# Design review: an antibody Fv against a HigA antidote protein

## The starting design and how it sat

The starting design was an antibody Fv modelled against an addiction module antidote protein of the HigA family, from Yersiniaceae. Every structure and binding outcome described here came from prediction, and none was measured.

Target sequence, possibly one domain of the protein: MSVQHPGEVIQAAVEASGLTLRQVGEKVGISHATLSRLINKKAQLTAEAAVKLGGFCNETPLALLSIQNRYDLAQIMGDDAQI

Starting Fv: VH: QVQLQESGPGLVKPSETLSLTCTVSGGSSSIIGYRWGWIRQPPGKGLEWIGSIFGIEFTDYNPSLKSRVTISVDTSKNQFSLKMNSMTAADTAVYYCARIQRATSNVYDDSGGPFFDYWGQGTLVTVSS VL: QSALTQPPSVSGAPGQRVAISCTGSSADIEDYTAIHWYQQLPRTAPKLLIYGNNKRPSGVPDRFSGSQSGTSASLVITGLQPEDEADYFCQSLDSKLDLIVFGTGTKVTVL

Structure prediction before any mutation:
Amino acid sequence: MSVQHPGEVIQAAVEASGLTLRQVGEKVGISHATLSRLINKKAQLTAEAAVKLGGFCNETPLALLSIQNRYDLAQIMGDDAQI
Amino acid sequence: QVQLQESGPGLVKPSETLSLTCTVSGGSSSIIGYRWGWIRQPPGKGLEWIGSIFGIEFTDYNPSLKSRVTISVDTSKNQFSLKMNSMTAADTAVYYCARIQRATSNVYDDSGGPFFDYWGQGTLVTVSS
Amino acid sequence: QSALTQPPSVSGAPGQRVAISCTGSSADIEDYTAIHWYQQLPRTAPKLLIYGNNKRPSGVPDRFSGSQSGTSASLVITGLQPEDEADYFCQSLDSKLDLIVFGTGTKVTVL
């Protein structure tokens, strides 16, 4: 059981798409730099980014934000925090 | 074990719209989770990429055809489709559908590029008056 | 004006080695990504033979190999077999145009 970051979901979608990171950024309206930081877990997923990425990741914006919230809580409570 | 099968009319009149469907079967994967493409080959000639779709809405088209091409997905039937308007005799070709994959899992490595790992058998479309 | 140029034909006797070149015609050759190769037997669909310049998918014999150097790529068939008589196409992405490009095709004849 691992605590997932939304960057892992984004990375899997980019891999599955067969598109370059630049092409993905152009299609979803998010800069290459921001996508890179999300994938590397160096940025939090904002509500605006979740709306832009939801369709690409085949997730609702709320589902993506929920992944971010679970990750943030685990950092504060500990990686193996029980639900 | 993914299998692709093109279907549609073999004969189209000049100026009319071609409509082809690719049915994806075998395996357990959803059509939304992959990138799919259309390619054509005029008799005795080379291959030309028409366009592709990832998910529901993320399309790319060959710039030379973009003004007349629409690619779409029907998730309930596990199908994706090609519409091409204003057909002419120059559009006579075998039309293939195919699955697109990425050559490298490293998303920062732009050198990987896409390739076509599974192809349909092809369907000949003749444009004749 | 993206194009990948291949020789129209090559030939060899059974057991021999043949090589097929794939060369970008654009002045900005570095705009192409990895080269992939397809075999098309008569009256059949293309089949993936090599991807990512040099990787063989499962089921492709090791007598097929690919390489890329600078401005061109090469497909090599060693130990040529009669069943290798087919058309061969390279393919890449022109990343400047976002255009998937196929090569002009090469007919391999086994003598």
């Amino acid at each position: 059981m691992s605590v997932q970051h939304p960057g892992e979901v984004i990375q899997a979608a980019v891999e599955a798409s067969g598109l370059t990171l630049r092409q993905v950024g152009e299609k979803v309206g998010i800069s290459h730099a921001t996508l890179s930081r999300l994938i590397n877990k160096k940025a939090q997923l904002t509500a605006e980014a979740a709306v832009k990425l939801g369709g690409f990741c085949n997730e609702t914006p709320l589902a993506l934000l929920s992944i971010q919230n679970r990750y943030d809580l685990a950092q504060i409570m500990g990686d193996d925090a029980q639900i | 074990q993914v299998q692709l099968q093109e279907s549609g009319p073999g004969l189209v009149k000049p100026s009319e719209t071609l409509s082809l469907t690719c049915t994806v079967s075998g395996g357990s994967s959803s059509i939304i989770g992959y990138r799919w493409g259309w390619i054509r080959q005029p008799p005795g000639k080379g291959l030309e990429w028409i366009g592709s779709i990832f998910g529901i809405e993320f399309t790319d088209y060959n710039p030379s055809l973009k003004s007349r091409v629409t690619i779409s997905v029907d998730t309930s039937k596990n199908q994706f489709s090609l519409k091409m308007n204003s057909m002419t005799a120059a559009d006579t070709a075998v039309y293939y559908c195919a699955r697109i994959q990425r050559a490298t899992s490293n998303v920062y490595d732009d050198s990987g590029g896409p390739f076509f790992d599974y192809w349909g058998q092809g369907t000949l479309v003749t444009v004749s008056s | 004006q993206s194009a990948l140029t291949q020789p129209p034909s090559v030939s060899g006797a059974p057991g021999q080695r043949v090589a097929i070149s794939c060369t970008g015609s654009s002045a900005d050759i570095e705009d192409y990504t990895a080269i992939h190769w397809y075999q098309q037997l008569p009256r059949t669909a293309p089949k993936l033979l090599i991807y990512g310049n040099n990787k063989r998918p499962s089921g492709v014999p090791d007598r097929f190999s690919g390489s890329q150097s600078g401005t061109s790529a090469s497909l090599v068939i060693t130990g040529l077999q009669p069943e290798d008589e087919a058309d061969y196409f390279c393919q890449s992405l022109d990343s400047k145009l976002d255009l998937i490009v196929f090569g002009t095709g090469t007919k391999v004849t086994v003598l």

Numbering runs sequentially along each chain rather than by an antibody scheme, and binder residues are marked heavy or light.

The Fv sat over a short target loop, Gly18 to Thr20, and the surrounding helices. Heavy Arg35 and Arg102 hydrogen-bonded to the backbone of target Gly18 and Leu19, respectively, while heavy Asp110 rested against target Thr20. On one flank, heavy Phe54 and Phe58 covered a patch around target Phe56, heavy Thr59 and Asp60 engaged target Lys27, and heavy Ile32 met target Asn58. On the other, heavy Val107 and Tyr108 lay around target Ile39. Light Ser95 and Asp98 held target Arg22.

## The central loop and its flanks

The first candidate carried heavy P114A and was superior by the score. Proline had only grazed target Gly18, and alanine did the same, but heavy Asp110 gained a hydrogen bond to the backbone of target Leu21. Removing the rigid proline ring may have let CDR-H3 settle more favorably. This candidate became the incumbent, the design on which further mutations were made.

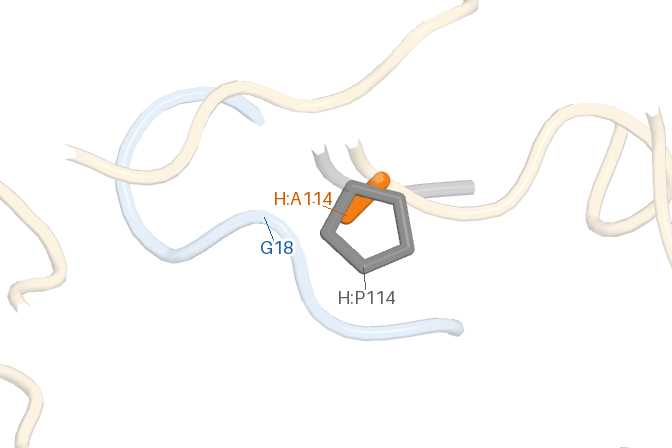
Heavy P114A beside target Gly18, with the old side chain in gray, the new one in orange and the target in blue. The close-ups each come from a single predicted structure, whose polar contacts are dashed; the text follows the consensus of the predictions, so the two can differ.

Heavy R35T and R102L came next, and predicted affinity fell steeply. In the incumbent, these arginines lay along target Ser17 to Leu19 and hydrogen-bonded to the loop backbone. The candidate had no reliable placement on the target. Threonine is much shorter than arginine and leucine has no side-chain donor, so lost backbone bonds were a plausible cause, though the effects of the mutations could not be separated.

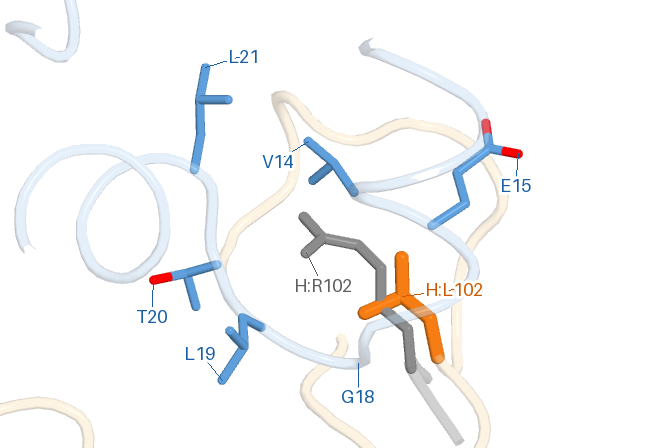
Heavy R102L with target Val14, Glu15 and Gly18 through Leu21.

A candidate combining heavy F58K, heavy S105T and light L93N was far inferior by the score. Heavy Phe58 had pressed against target Lys27, Gly55 and Phe56, whereas heavy Ser105 and light Leu93 had only skimmed the target. No dependable complex was predicted, so the new contacts were unknown. Replacing an aromatic ring with a positive charge beside target Lys27 was the likeliest problem, but it was not tested alone.

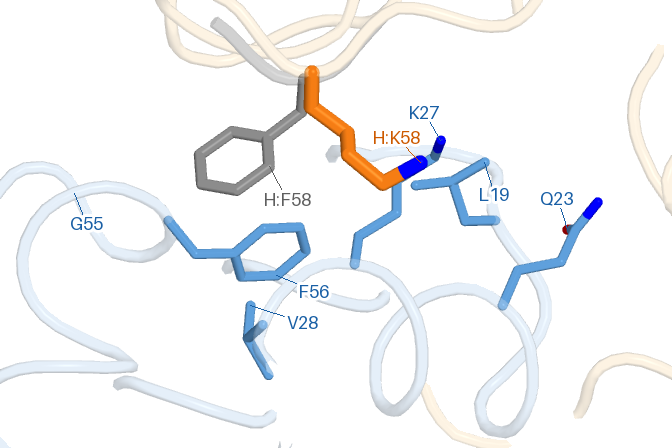
Heavy F58K, overlaid on the incumbent's pose, near target Lys27, Val28, Gly55 and Phe56.

With heavy I32L, heavy R102Y and light L93I, computed binding went down sharply. The binding arrangement became uncertain, leaving only the old contacts as a guide. Heavy Ile32 had leaned on target Asn58 and light Leu93 had brushed target Thr20 and Gln23, and both received conservative replacements. Tyrosine was the larger chemical change, and it may have been unable to reproduce the bond from heavy Arg102 to the backbone of target Leu19.

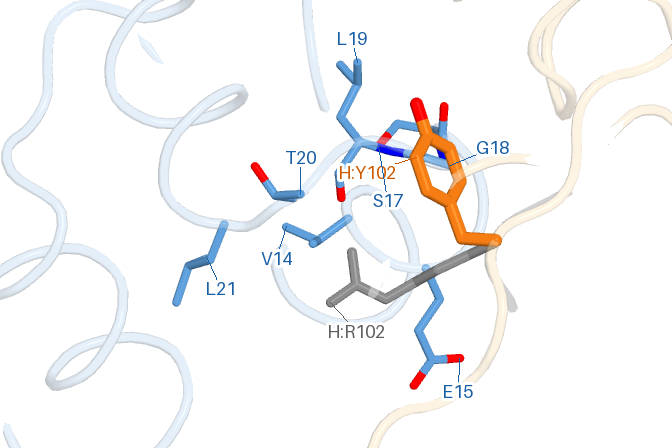
Heavy R102Y, superimposed on the incumbent's pose, with target Val14, Glu15 and Ser17 through Leu21.

## The Arg22 to Lys27 helix and neighboring surfaces

Light L93H with light S95D was predicted to be very harmful. Light Asp95 kept the serine's backbone hydrogen bond to target Arg22 and added a salt bridge to it. Light His93 stayed in faint contact with target Gln23 but lost the leucine's slight touch on target Thr20. These contacts did not explain so large a drop, and they showed that a new salt bridge need not improve a design.

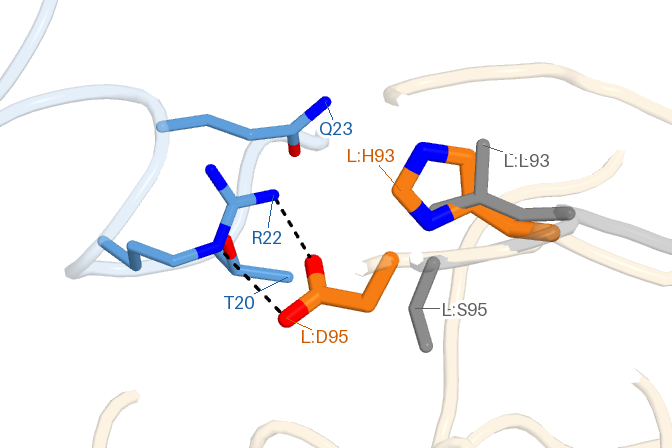
Light S95D and L93H facing target Thr20, Arg22 and Gln23.

The next candidate joined heavy F54V, heavy V107Q and light S95Y, and its predicted affinity fell far below the incumbent's. It could not be placed on the target with confidence. Heavy Phe54 had covered target Ala16, Ser17 and Phe56, and heavy Val107 had nestled among target Gln11, Val14, Glu15 and Ile39. Shrinking the first and making the second polar could each have weakened nonpolar packing, while tyrosine at light 95 may have crowded target Arg22.

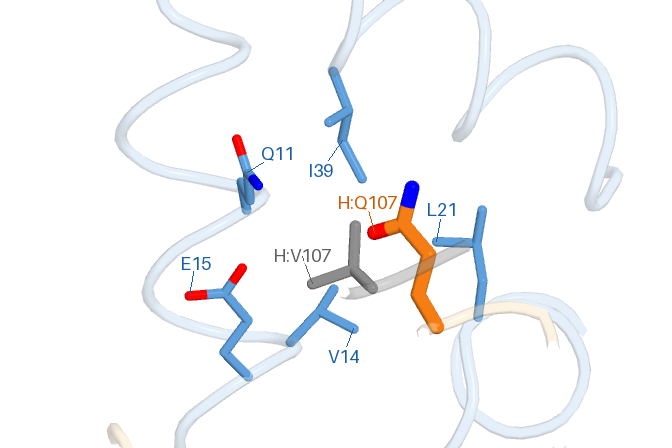
Heavy V107Q among target Gln11, Val14, Glu15, Leu21 and Ile39.

Heavy F58I and D60E together were far inferior by the score. Heavy Asp60 only grazed target Leu19 and Lys27 in this incumbent, and the longer glutamate reached that lysine to form a salt bridge. Heavy Ile58 also met target Lys27, but it gave up the phenylalanine's contacts with target Gly55 and Phe56. The lost aromatic coverage may have outweighed the new charge pair.

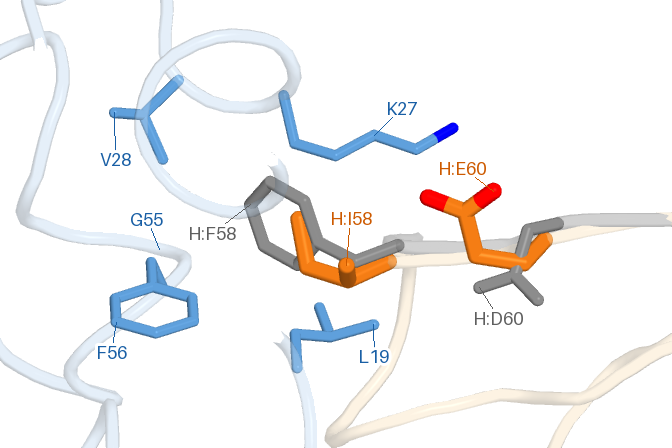
Heavy F58I and D60E with target Leu19, Lys27, Val28, Gly55 and Phe56.

When heavy G33N, heavy D117A and light S95T were combined, computed binding went up. Heavy Asn33 added a glancing contact with target Asn58, heavy 117 made no lasting contact in either form, and light Thr95 kept the backbone bond to target Arg22. The clearer changes lay elsewhere. Heavy Arg35 now rested on target Gly18, and heavy Asp110 gained packing against target Leu21 and a hydrogen bond to the backbone of target Arg22. This suggested an indirect improvement in fit that could not be assigned to any one mutation. All three were carried forward in the new incumbent.

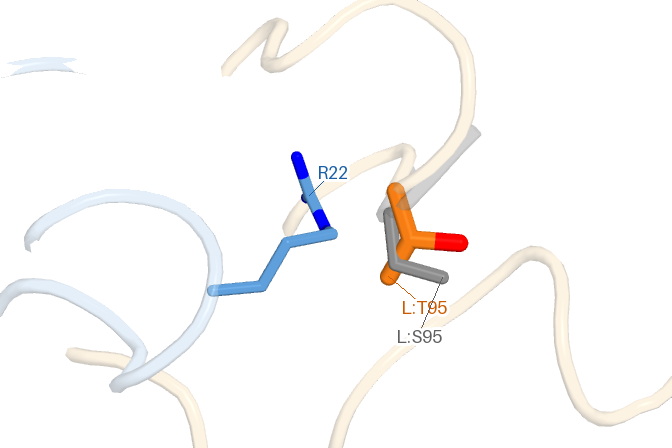
Light S95T beside target Arg22.

Heavy N33K, heavy Y34A and light D28N were predicted to be harmless as a set, leaving computed binding about level. Heavy 33 still skimmed target Ala16 and Asn58, heavy 34 still skimmed target Ala16, and light 28 still lacked a stable contact. Heavy Ala114 lost its packing against target Gly18. The mutated positions seemed peripheral enough to tolerate changes in size and charge, and the incumbent was retained.

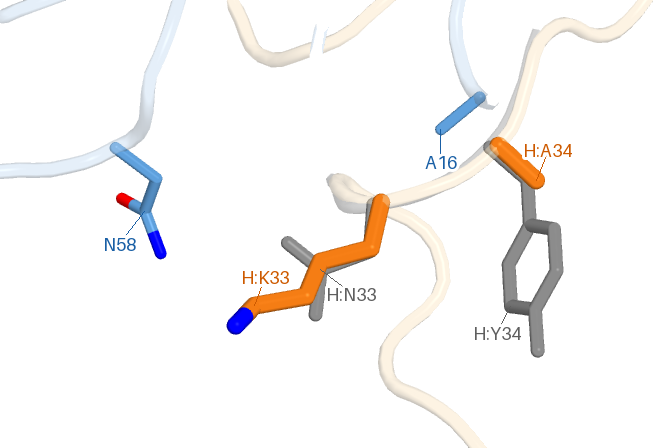
Heavy N33K and Y34A near target Ala16 and Asn58.

## The target backbone from Gly18 to Arg22

Heavy R35E, D60E and D110G sent predicted affinity steeply down. In the incumbent, heavy Arg35 bonded to the backbone of target Gly18, heavy Asp60 formed a salt bridge with target Lys27, and heavy Asp110 bonded to the backbone of target Leu21 and Arg22. The candidate yielded no trustworthy pose. Either the charge reversal at heavy 35 or the removal of the side chain at heavy 110 could have contributed, and the part played by heavy Glu60 was unresolved.

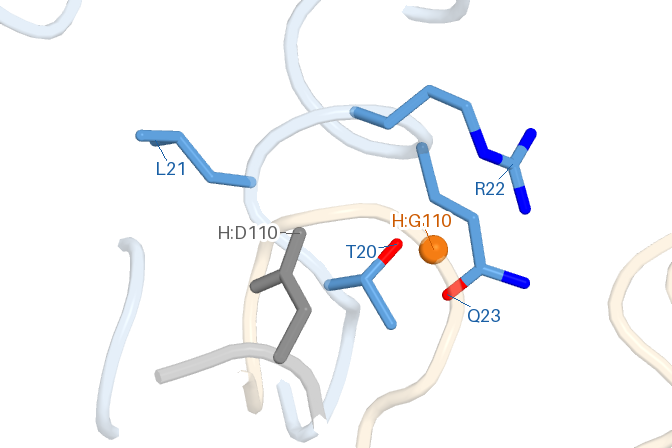
Heavy D110G, laid over the incumbent's pose, with target Thr20 through Gln23.

Heavy D110L, tried alone, was predicted to be very harmful. Aspartate had fitted against target Thr20 and Leu21 while bonding to the backbone, but leucine held no lasting contact. Other contacts went too: heavy Arg35 lost its packing on target Gly18, heavy Val107 left target Ile39, and heavy Tyr108 lost its bond to the backbone of target Asn40, although it regained contact with target Leu21. That target leucine begins a helix, where exposed backbone NH groups favor a carboxylate partner. Heavy Asp110 probably capped this helix, which a hydrocarbon side chain cannot do.

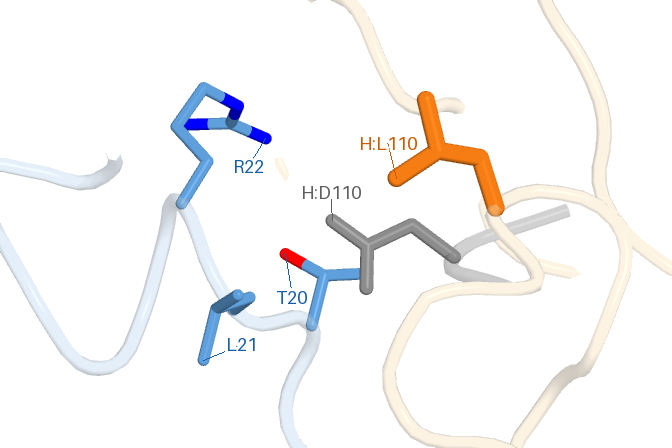
Heavy D110L next to target Thr20, Leu21 and Arg22.

Pairing heavy N33W with heavy D110T also produced a candidate far inferior by the score. Heavy Trp33 settled against target Asn58, but heavy Thr110 made no consistent contact. Heavy Arg35 lost packing on target Gly18, as did heavy Phe58 on target Lys27. Threonine can accept hydrogen bonds, yet it apparently lacked the reach or charge to replace aspartate here. A separate cost from the tryptophan could not be excluded.

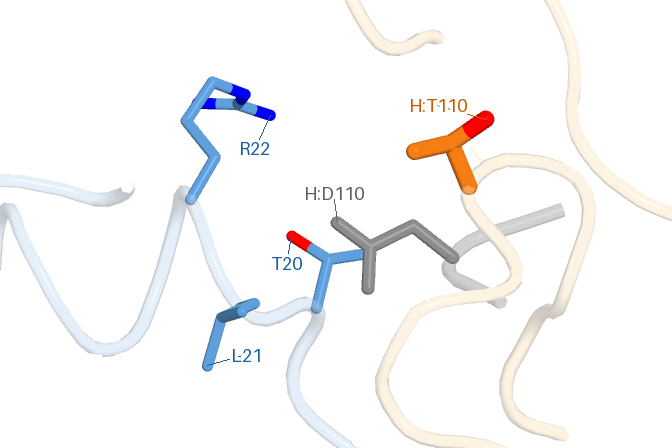
Heavy D110T with target Thr20, Leu21 and Arg22.

The single mutation heavy R35W brought a large fall in predicted affinity. Arginine had stretched across target Ser17, Gly18 and Leu19 and donated a hydrogen bond to the backbone, whereas the tryptophan candidate found no convincing position on the target. This isolated the importance of heavy Arg35. A rigid indole presumably could not match its flexible reach and charged tip, a reading consistent with the earlier threonine and glutamate candidates.

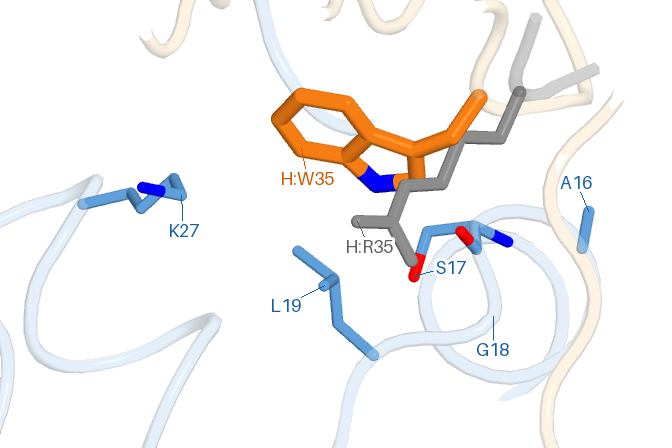
Heavy R35W beside target Ala16 through Leu19 and Lys27.

For heavy N33D with heavy D110G, computed binding went down by a wide margin. Heavy Asp33 kept the same faint contacts as asparagine, while heavy Gly110 had no stable hold on the target. Heavy Arg35 again lost packing on target Gly18, and heavy Val107 drew away from target Gln11 and Ile39. The resemblance to heavy D110L pointed to the missing carboxylate, although the glycine was not tested alone.

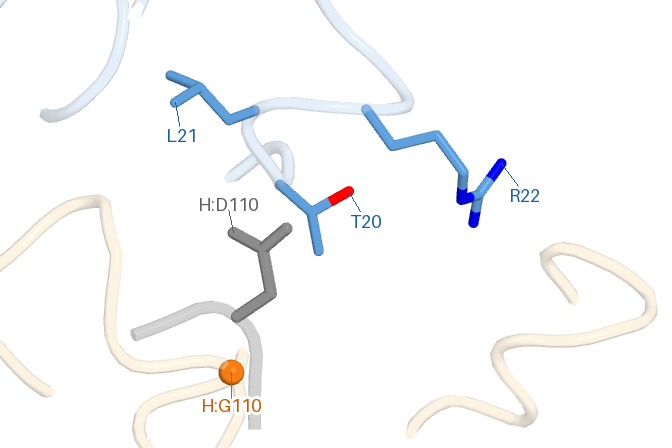
Heavy D110G alongside target Thr20, Leu21 and Arg22.

## The edges at Ile39 and Asn58

Heavy I56R and Y108L were made together, and predicted affinity rose. Heavy Leu108 kept the tyrosine's packing on target Ser36 and Ile39 but shed its hydrogen bonds to target Ser36 and Asn40. Heavy Arg56 just reached target Asn58, where isoleucine had made no steady contact. Meanwhile, heavy Ile32 lost packing on target Asn58 and heavy Ala114 on target Gly18. The contacts did not explain the gain, and neither mutation could be credited alone, but the tyrosine's hydrogen bonds appeared dispensable in this combination. The candidate became the incumbent.

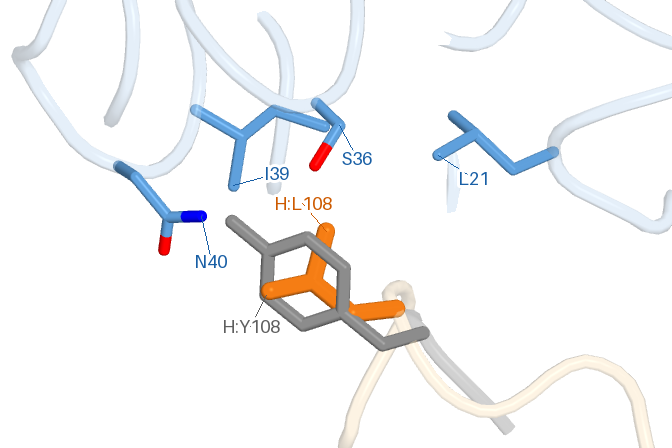
Heavy Y108L with target Leu21, Ser36, Ile39 and Asn40.

## The interface as a whole

That candidate was the best overall and far superior to the starting design by the score, with a confidently predicted interface. It carried heavy G33N, I56R, Y108L, P114A and D117A, together with light S95T.

Final Fv: VH: QVQLQESGPGLVKPSETLSLTCTVSGGSSSIINYRWGWIRQPPGKGLEWIGSIFGREFTDYNPSLKSRVTISVDTSKNQFSLKMNSMTAADTAVYYCARIQRATSNVLDDSGGAFFAYWGQGTLVTVSS VL: QSALTQPPSVSGAPGQRVAISCTGSSADIEDYTAIHWYQQLPRTAPKLLIYGNNKRPSGVPDRFSGSQSGTSASLVITGLQPEDEADYFCQSLDTKLDLIVFGTGTKVTVL

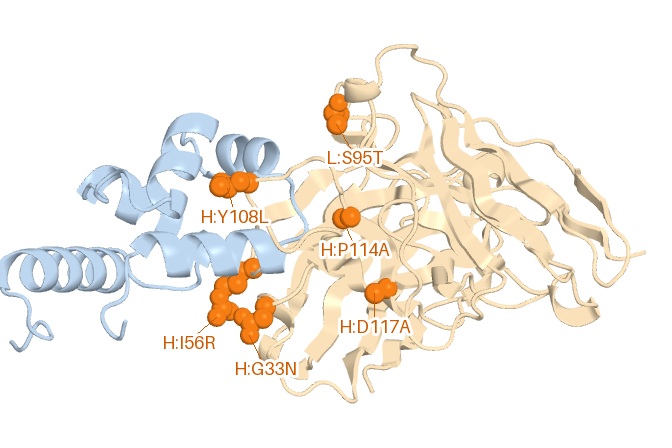
The whole final complex, with the target in pale blue, the binder in pale orange and the side chains that differ from the start as orange spheres.

The predictions favored a binder that gripped the target backbone from Gly18 to Arg22. The firmest evidence was for arginine at heavy 35, bonding to the loop, and aspartate at heavy 110, at the start of the helix. Arginine at heavy 102 appeared to belong with them, although it was only changed in combination.

Around that center, the predictions favored phenylalanines at heavy 54 and 58, a compact nonpolar residue at heavy 107 and a hydrophobic one at heavy 108, all inferred from grouped mutations. Beside target Arg22, the better designs kept a small neutral serine or threonine at light 95 and the salt bridge from light Asp98, which was never varied. Room for change lay mainly at lightly engaged positions such as heavy 33, 34, 56, 114 and 117. The predictions argued against replacing the charged side chains that bonded to the target backbone, shrinking the phenylalanines, putting polar groups into the nonpolar contacts, or trading established packing for an extra salt bridge.